User: The target is a bacterial CoA-binding domain-containing protein: MLIKGKSKEDKKEKVIISFIQKLGIVCLRSLEEYIKKSKIVKCYIIIPHPPHPNVINYAKNIGIVEMVFSSDFKKKIEEIKKIHSDSIIEIIDLEDFGEKNFMRDAV

The starting nanobody, numbered sequentially along its chain, is: EVQLVESGGGLVQPGGSLTLSCAASGFTVSSDPMAWYRQAPGKKRELVAFIGYRGKTRYMDSVKGRFTISRDNAKNSVYLQMNSLRAEDTAVYYCAADLYDDGTISWGQGTLVTVSS

Predicted structure:
């Protein structure tokens, strides 16, 4: 287990904590493809302001995505990590999204 | 009306270079994320390069170090500089805009890049 923290077991649930200043469909498509390839039970998108309704609807159709409104990404990431202290946490900057995964648990 | 017009595709030998251009109208390229996608025959369209709202750039692993996305706000254009081209880079390349105000992606018509091996 390369994830720092509490896990001794491969049975731990995986949670994504993602963040972006503004959210469009390109970034959501990339996140959706990643979620489909992974065993993710919950995904947060931390964003300062609500995006266009079409973007909100797209995120809802992914099913496990929750938008969280905050302009202080670091503080909100730490709050969510505490709620999921028994989970494997992946932190993703959606603006820097591609085939390379972001830090697995360096926070 | 949003329009994206790609140009600069063509036939090039392995190891060669091409610059793709994307002229945008109906919106300002500095206001929305811009991307280049490509689609090879028989494959799904894939994200190649991305330049975000704040100017952060991102590349797929296989092109990192060889391709550079940039934008020129004065010309309302986005570019993809492609160096050290390989046969696997052969594809139709599409310019894309992640239009925040519409909540959609706008696509260009594509420009063909052929890298002969």

Expert: All structures and binding effects here are predictions, and experiments might show something different.

User: The first candidate is Asp101His, in the binder's CDR3, where the aspartate only grazes target His52. What happens?

Expert: The modelled interface deteriorates sharply, and the nanobody can no longer be placed reliably. So faint a contact doesn't explain this; the aspartate may help shape the loop.

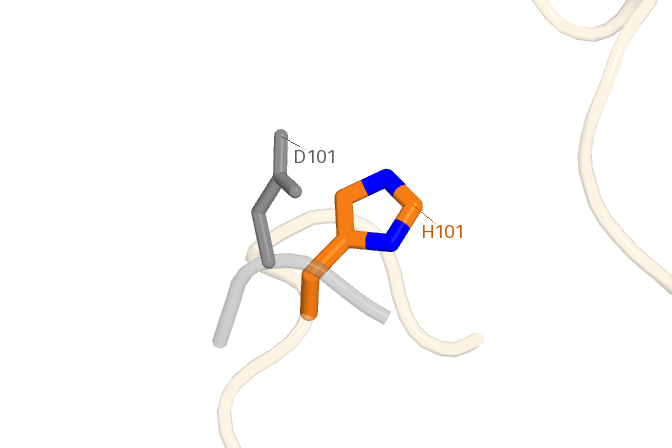
Asp101His overlaid on the earlier pose, old side chain gray and new orange, with no target residues (blue in other close-ups) near enough to draw. In every panel, a dashed line is a polar contact in that particular model; some don't hold up in repeat predictions, and the text doesn't count them.

User: Binder Asp98, also in CDR3, rests against target Gly24, Ile25 and Val26 and hydrogen-bonds to the backbone of the last two. What about Asp98Asn?

Expert: It brings a large predicted loss, leaving the binding position uncertain. Those backbone NH groups lie at the start of a helix, which probably suits a negative carboxylate much better than a neutral amide.

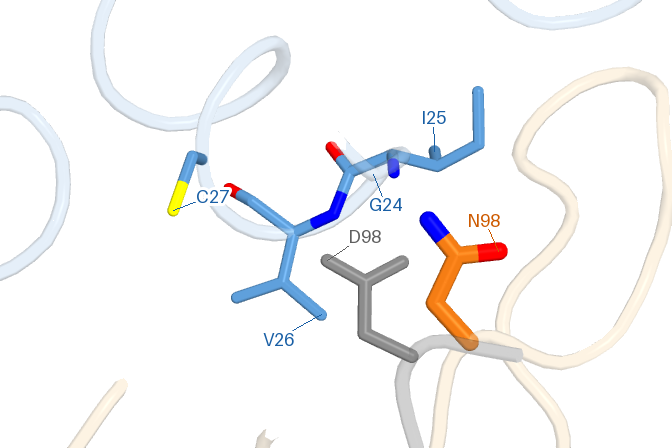
Asp98Asn overlaid on the earlier pose, with target Gly24, Ile25, Val26 and Cys27.

User: And Ile105Tyr? This CDR3 isoleucine lies against target Ile25, Val26 and Arg29.

Expert: The predicted loss is large, and no dependable arrangement emerges. Tyrosine may be too bulky and rigid to fit against this helix. The starting sequence remains the best design so far.

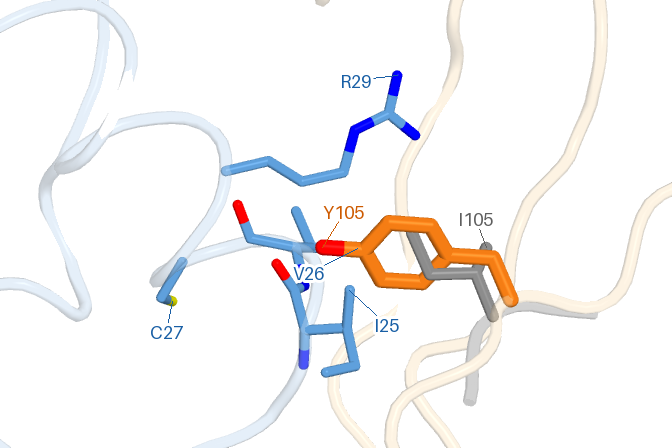
Ile105Tyr overlaid on the earlier pose, with target Ile25, Val26, Cys27 and Arg29.

User: In CDR2, binder Gly52 just brushes target Glu95. What does Gly52Ser do?

Expert: The modelled interface improves greatly, making this the best design so far. Serine sits against Glu95 and hydrogen-bonds to it, while the nanobody shifts and its Tyr53 and Arg54 give up their backbone hydrogen bonds to that residue. A small hydroxyl seems to give the glutamate a well-placed partner.

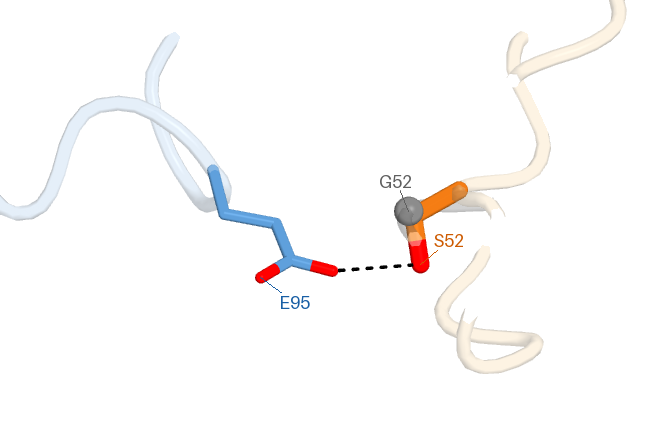
Gly52Ser beside target Glu95.

User: With Ser52 in place, CDR2 Lys56 touches target Asp96 and forms a salt bridge with it. How does Lys56Ala fare?

Expert: There is a large predicted loss. Alanine makes no lasting target contact, and target Glu95 loses both its hydrogen bond from binder Ser52 and its salt bridge with Arg54. A longer side chain here probably helps hold CDR2 against the acidic target loop.

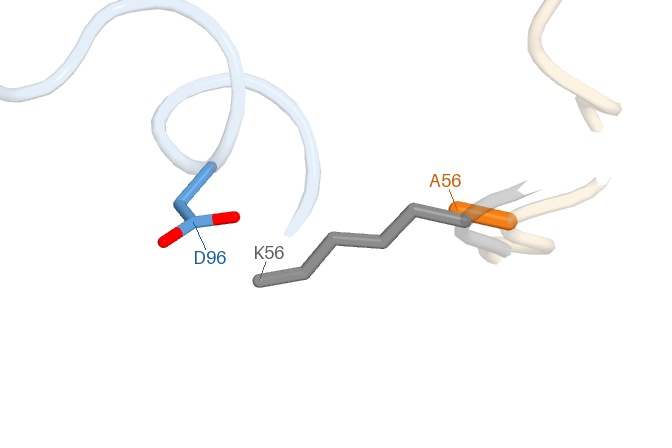
Lys56Ala beside target Asp96.

User: What about Asp98Val, replacing the aspartate that contacts target Gly24 and bonds to the Ile25 and Val26 backbone?

Expert: The modelled interface deteriorates severely, with no trustworthy placement for the binder. Valine's side chain cannot accept hydrogen bonds. Together with the asparagine result, this suggests the site needs the carboxylate itself.

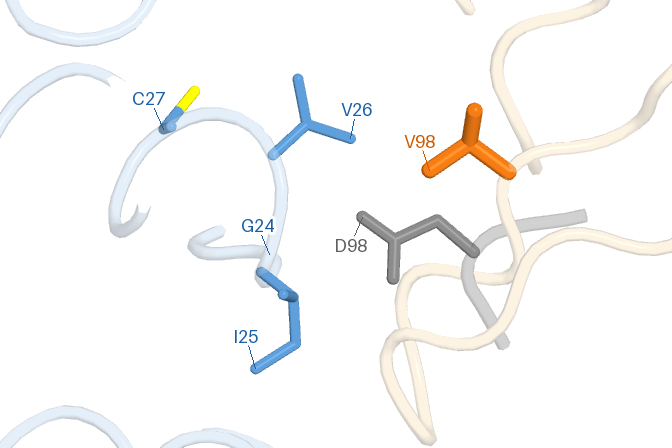
Asp98Val with target Gly24, Ile25, Val26 and Cys27.

User: CDR3 Asp102 hydrogen-bonds through its backbone to target His52 and Asn54. What comes of Asp102Thr?

Expert: It gives a predicted gain and joins Ser52 in the best design so far. The same backbone bonds persist, so the contacts don't explain the difference. Threonine's branched side chain may favor the backbone shape that makes them.

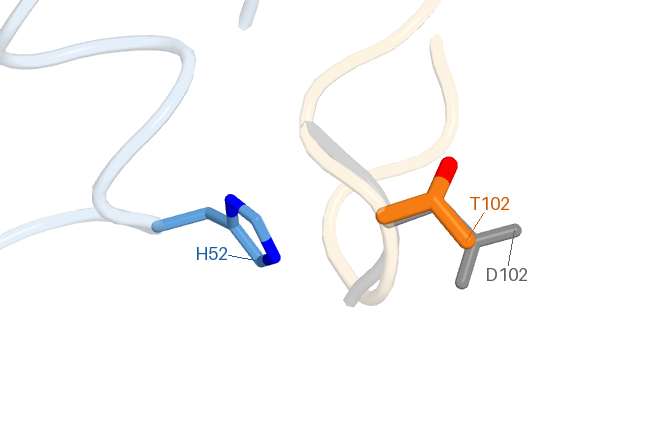
Asp102Thr beside target His52.

User: Next is Tyr100Arg. This CDR3 tyrosine lies along target Lys22, Leu23 and Gly24.

Expert: The result is a large predicted loss. Arginine keeps those contacts, hydrogen-bonds to the Lys22 backbone and forms a salt bridge with target Glu95. Binder Arg54 and Asp101 also gain bridges to target Asp93 and Lys22, respectively. But the nanobody shifts, losing the Ser52 hydrogen bond and the packing of its framework Leu47 and CDR2 Tyr53 against target Val26 and Lys22. The added charge pairs apparently cannot make up for the disturbed fit.

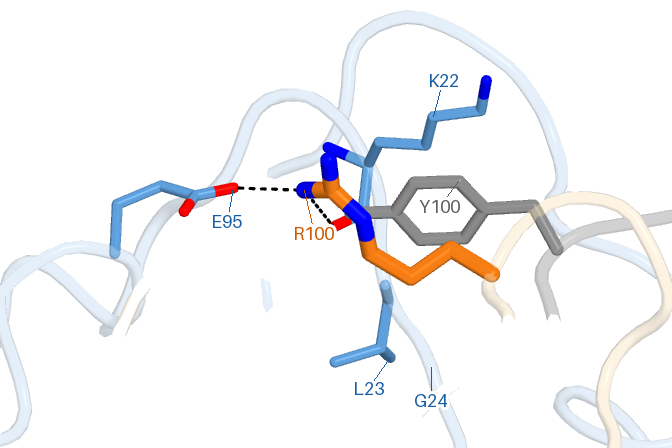
Tyr100Arg with target Lys22, Leu23, Gly24 and Glu95.

User: Binder Thr102 makes those backbone bonds to target His52 and Asn54. How does Thr102Val compare?

Expert: The modelled interface deteriorates, so threonine stays. Both bonds survive, leaving no explanation in the contacts. Valine has nearly the same shape, which suggests that threonine's hydroxyl is useful, perhaps in contact with water.

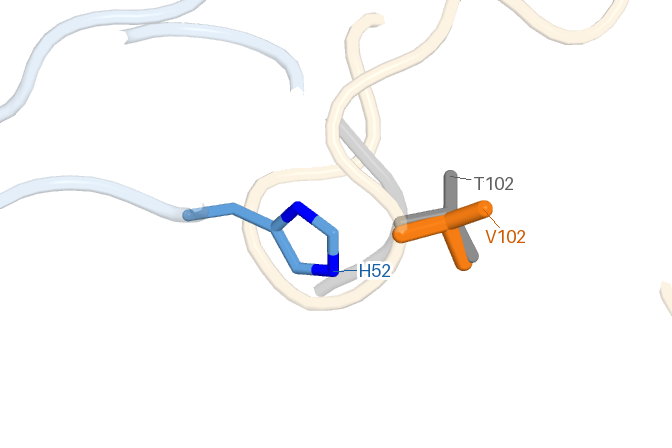
Thr102Val beside target His52.

User: What about Tyr100Val, replacing the ring that covers target Lys22, Leu23 and Gly24?

Expert: A large predicted loss follows. Valine only skims those residues and target His52, and binder Leu47 comes away from target Val26. It is probably too short to cover this loop.

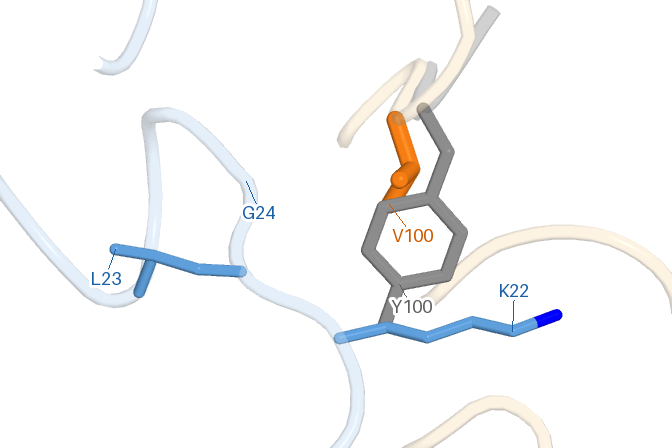
Tyr100Val with target Lys22, Leu23 and Gly24.

User: Now Tyr53Arg+Thr102Tyr. Binder Tyr53 leans on target Lys22, while the Thr102 backbone bonds to target His52 and Asn54.

Expert: The modelled interface deteriorates markedly. Arg53 contacts target Glu95 and forms a salt bridge there, and Tyr102 keeps only the His52 bond. Binder Arg54 gains a bridge to target Asp96, but the Ser52 hydrogen bond goes, as does the packing of binder Leu47 on target Val26 and binder Phe50 on target Cys27. The disruption looks widespread, and neither substitution can be blamed separately.

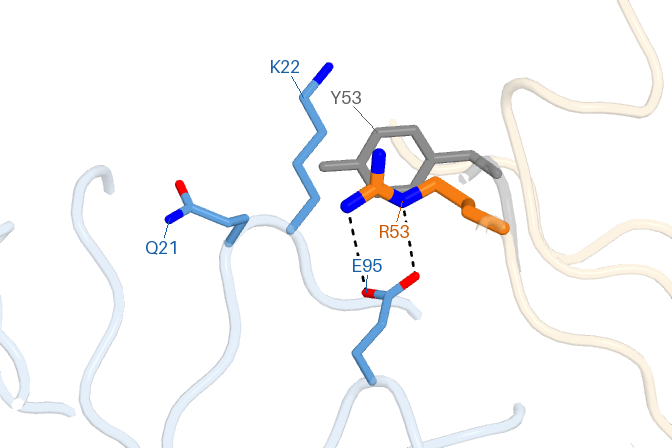
Tyr53Arg with target Gln21, Lys22 and Glu95.

User: CDR2 Arg54 touches target Gln21 and Glu95, forming a salt bridge with the latter. What does Arg54Leu do?

Expert: The modelled interface is about as good as before, and the substitution isn't kept. Leucine still touches Glu95 without the bridge, while binder Phe50 and Ser52 lose their packing against target Cys27 and Glu95, respectively. This charge pair appears dispensable.

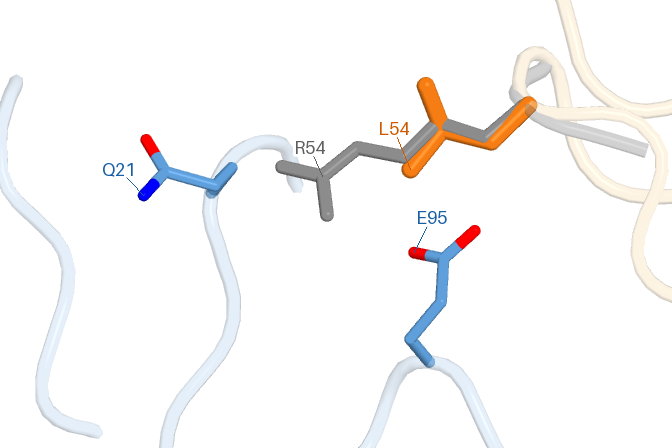
Arg54Leu with target Gln21 and Glu95.

User: And Tyr100Phe, at the tyrosine resting on target Lys22, Leu23 and Gly24?

Expert: The prediction is essentially unchanged, so tyrosine stays. Phenylalanine covers the same residues, suggesting that the flat aromatic ring matters and the hydroxyl adds little.

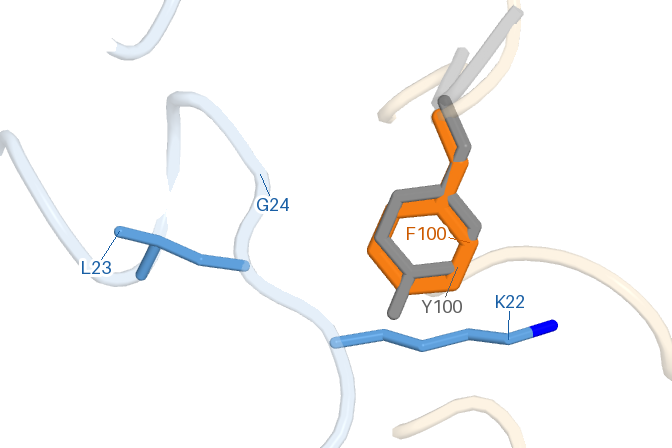
Tyr100Phe with target Lys22, Leu23 and Gly24.

User: How about Pro33Asp+Lys56Tyr? Pro33, in CDR1, has no consistent target contact. In the best design so far, Lys56 touches target Glu95 and forms a salt bridge with target Asp93.

Expert: The pair yields a predicted gain, and both are carried forward. Asp33 lightly brushes target Cys27, and Tyr56 lies against Glu95. Binder Arg54 stops packing against Glu95 but keeps its salt bridge, and Ile105 loses contact with target Arg29. Tyrosine may supply the bulk that alanine lacks at position 56, though neither substitution can be credited alone.

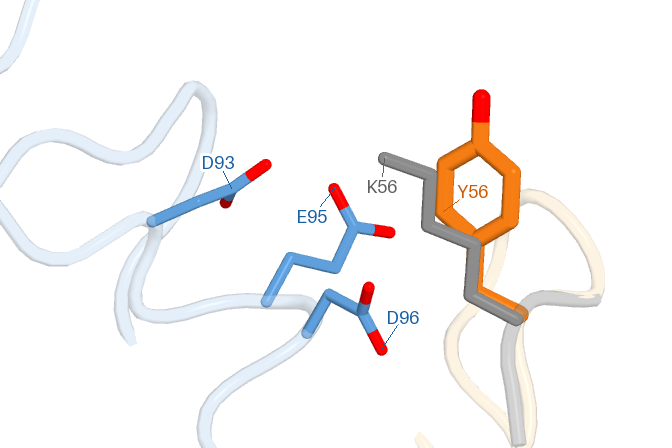
Lys56Tyr with target Asp93, Glu95 and Asp96.

User: Binder Ser52 touches target Glu95 and hydrogen-bonds to it. What happens with Ser52His?

Expert: The modelled interface deteriorates. Histidine still touches Glu95, but the hydrogen bond is gone. Its larger ring probably cannot put a donor where serine does.

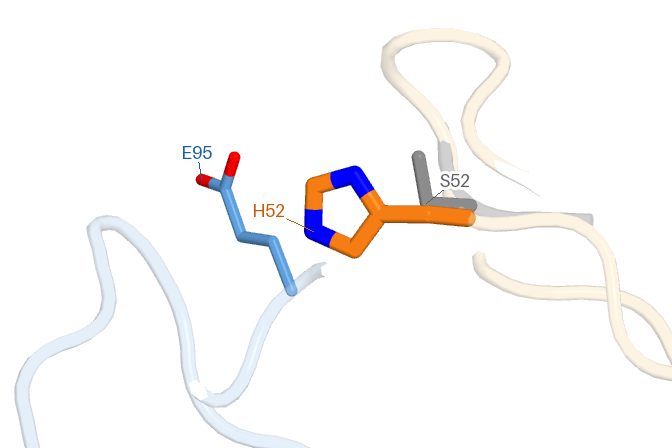
Ser52His beside target Glu95.

User: Consider Arg54Leu+Tyr100Val. The arginine pairs with target Glu95, and the tyrosine covers target Lys22, Leu23 and Gly24.

Expert: This candidate shows a large predicted loss. Leu54 hardly reaches Glu95, and Val100 holds only Lys22, although binder Ser31 gains a backbone hydrogen bond to Lys22 and Ile105 regains target Arg29. Given how each substitution fares alone, the missing ring is the likelier cause.

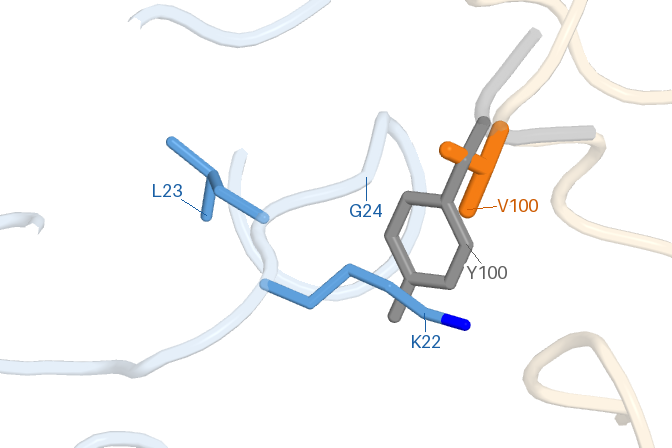
Tyr100Val from the paired substitution, with target Lys22, Leu23 and Gly24.

User: Binder Ile105 sits against target Ile25 and Val26. What about Ile105Met?

Expert: The modelled interface holds about level, and isoleucine stays. Methionine touches the same residues, so a flexible hydrophobic chain seems to fit where tyrosine does not.

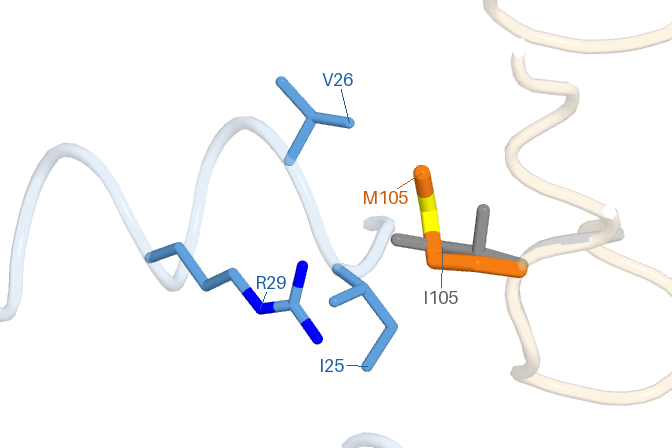
Ile105Met with target Ile25, Val26 and Arg29.

User: Which design is best overall?

Expert: It is Pro33Asp+Gly52Ser+Lys56Tyr+Asp102Thr, a large predicted gain over the start, with a confidently modelled interface: EVQLVESGGGLVQPGGSLTLSCAASGFTVSSDDMAWYRQAPGKKRELVAFISYRGYTRYMDSVKGRFTISRDNAKNSVYLQMNSLRAEDTAVYYCAADLYDTGTISWGQGTLVTVSS

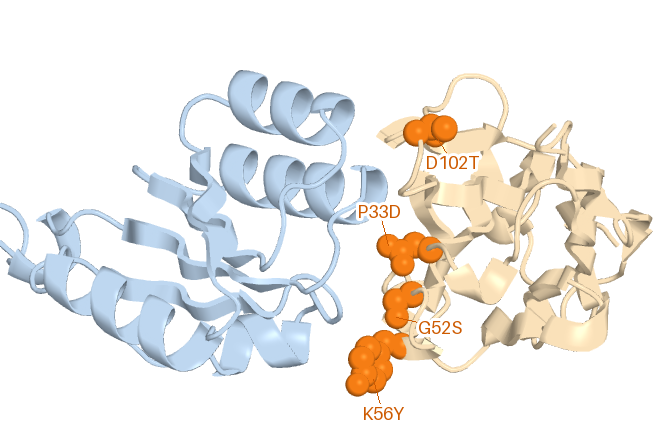
The whole final complex, target pale blue and binder pale orange, with side chains that differ from the start as orange spheres.

User: So what does this target want from a binder?

Expert: In CDR3, the predictions favor aspartate at 98 to meet the backbone of target Ile25 and Val26, and an aromatic ring at 100 to cover target Lys22 through Gly24. They also favor keeping Asp101, with threonine at 102 and isoleucine or methionine at 105. Binder Leu47 and Phe50 add hydrophobic contact around target Val26, and Arg58 hydrogen-bonds to target Ser30, though no candidate varies these.

Around target Glu95, the predictions favor a small hydrogen-bond donor, serine, at binder position 52 and a substantial side chain at 56, with tyrosine doing best when paired with Asp33. Position 54 tolerates leucine in place of arginine.

They disfavor removing the carboxylate at 98, replacing the ring at 100 with valine or arginine, trimming 56 to alanine, and placing histidine at 52 or 101, valine at 102 or tyrosine at 105. Extra salt bridges look like a poor trade when they cost existing packing and the Ser52 hydrogen bond.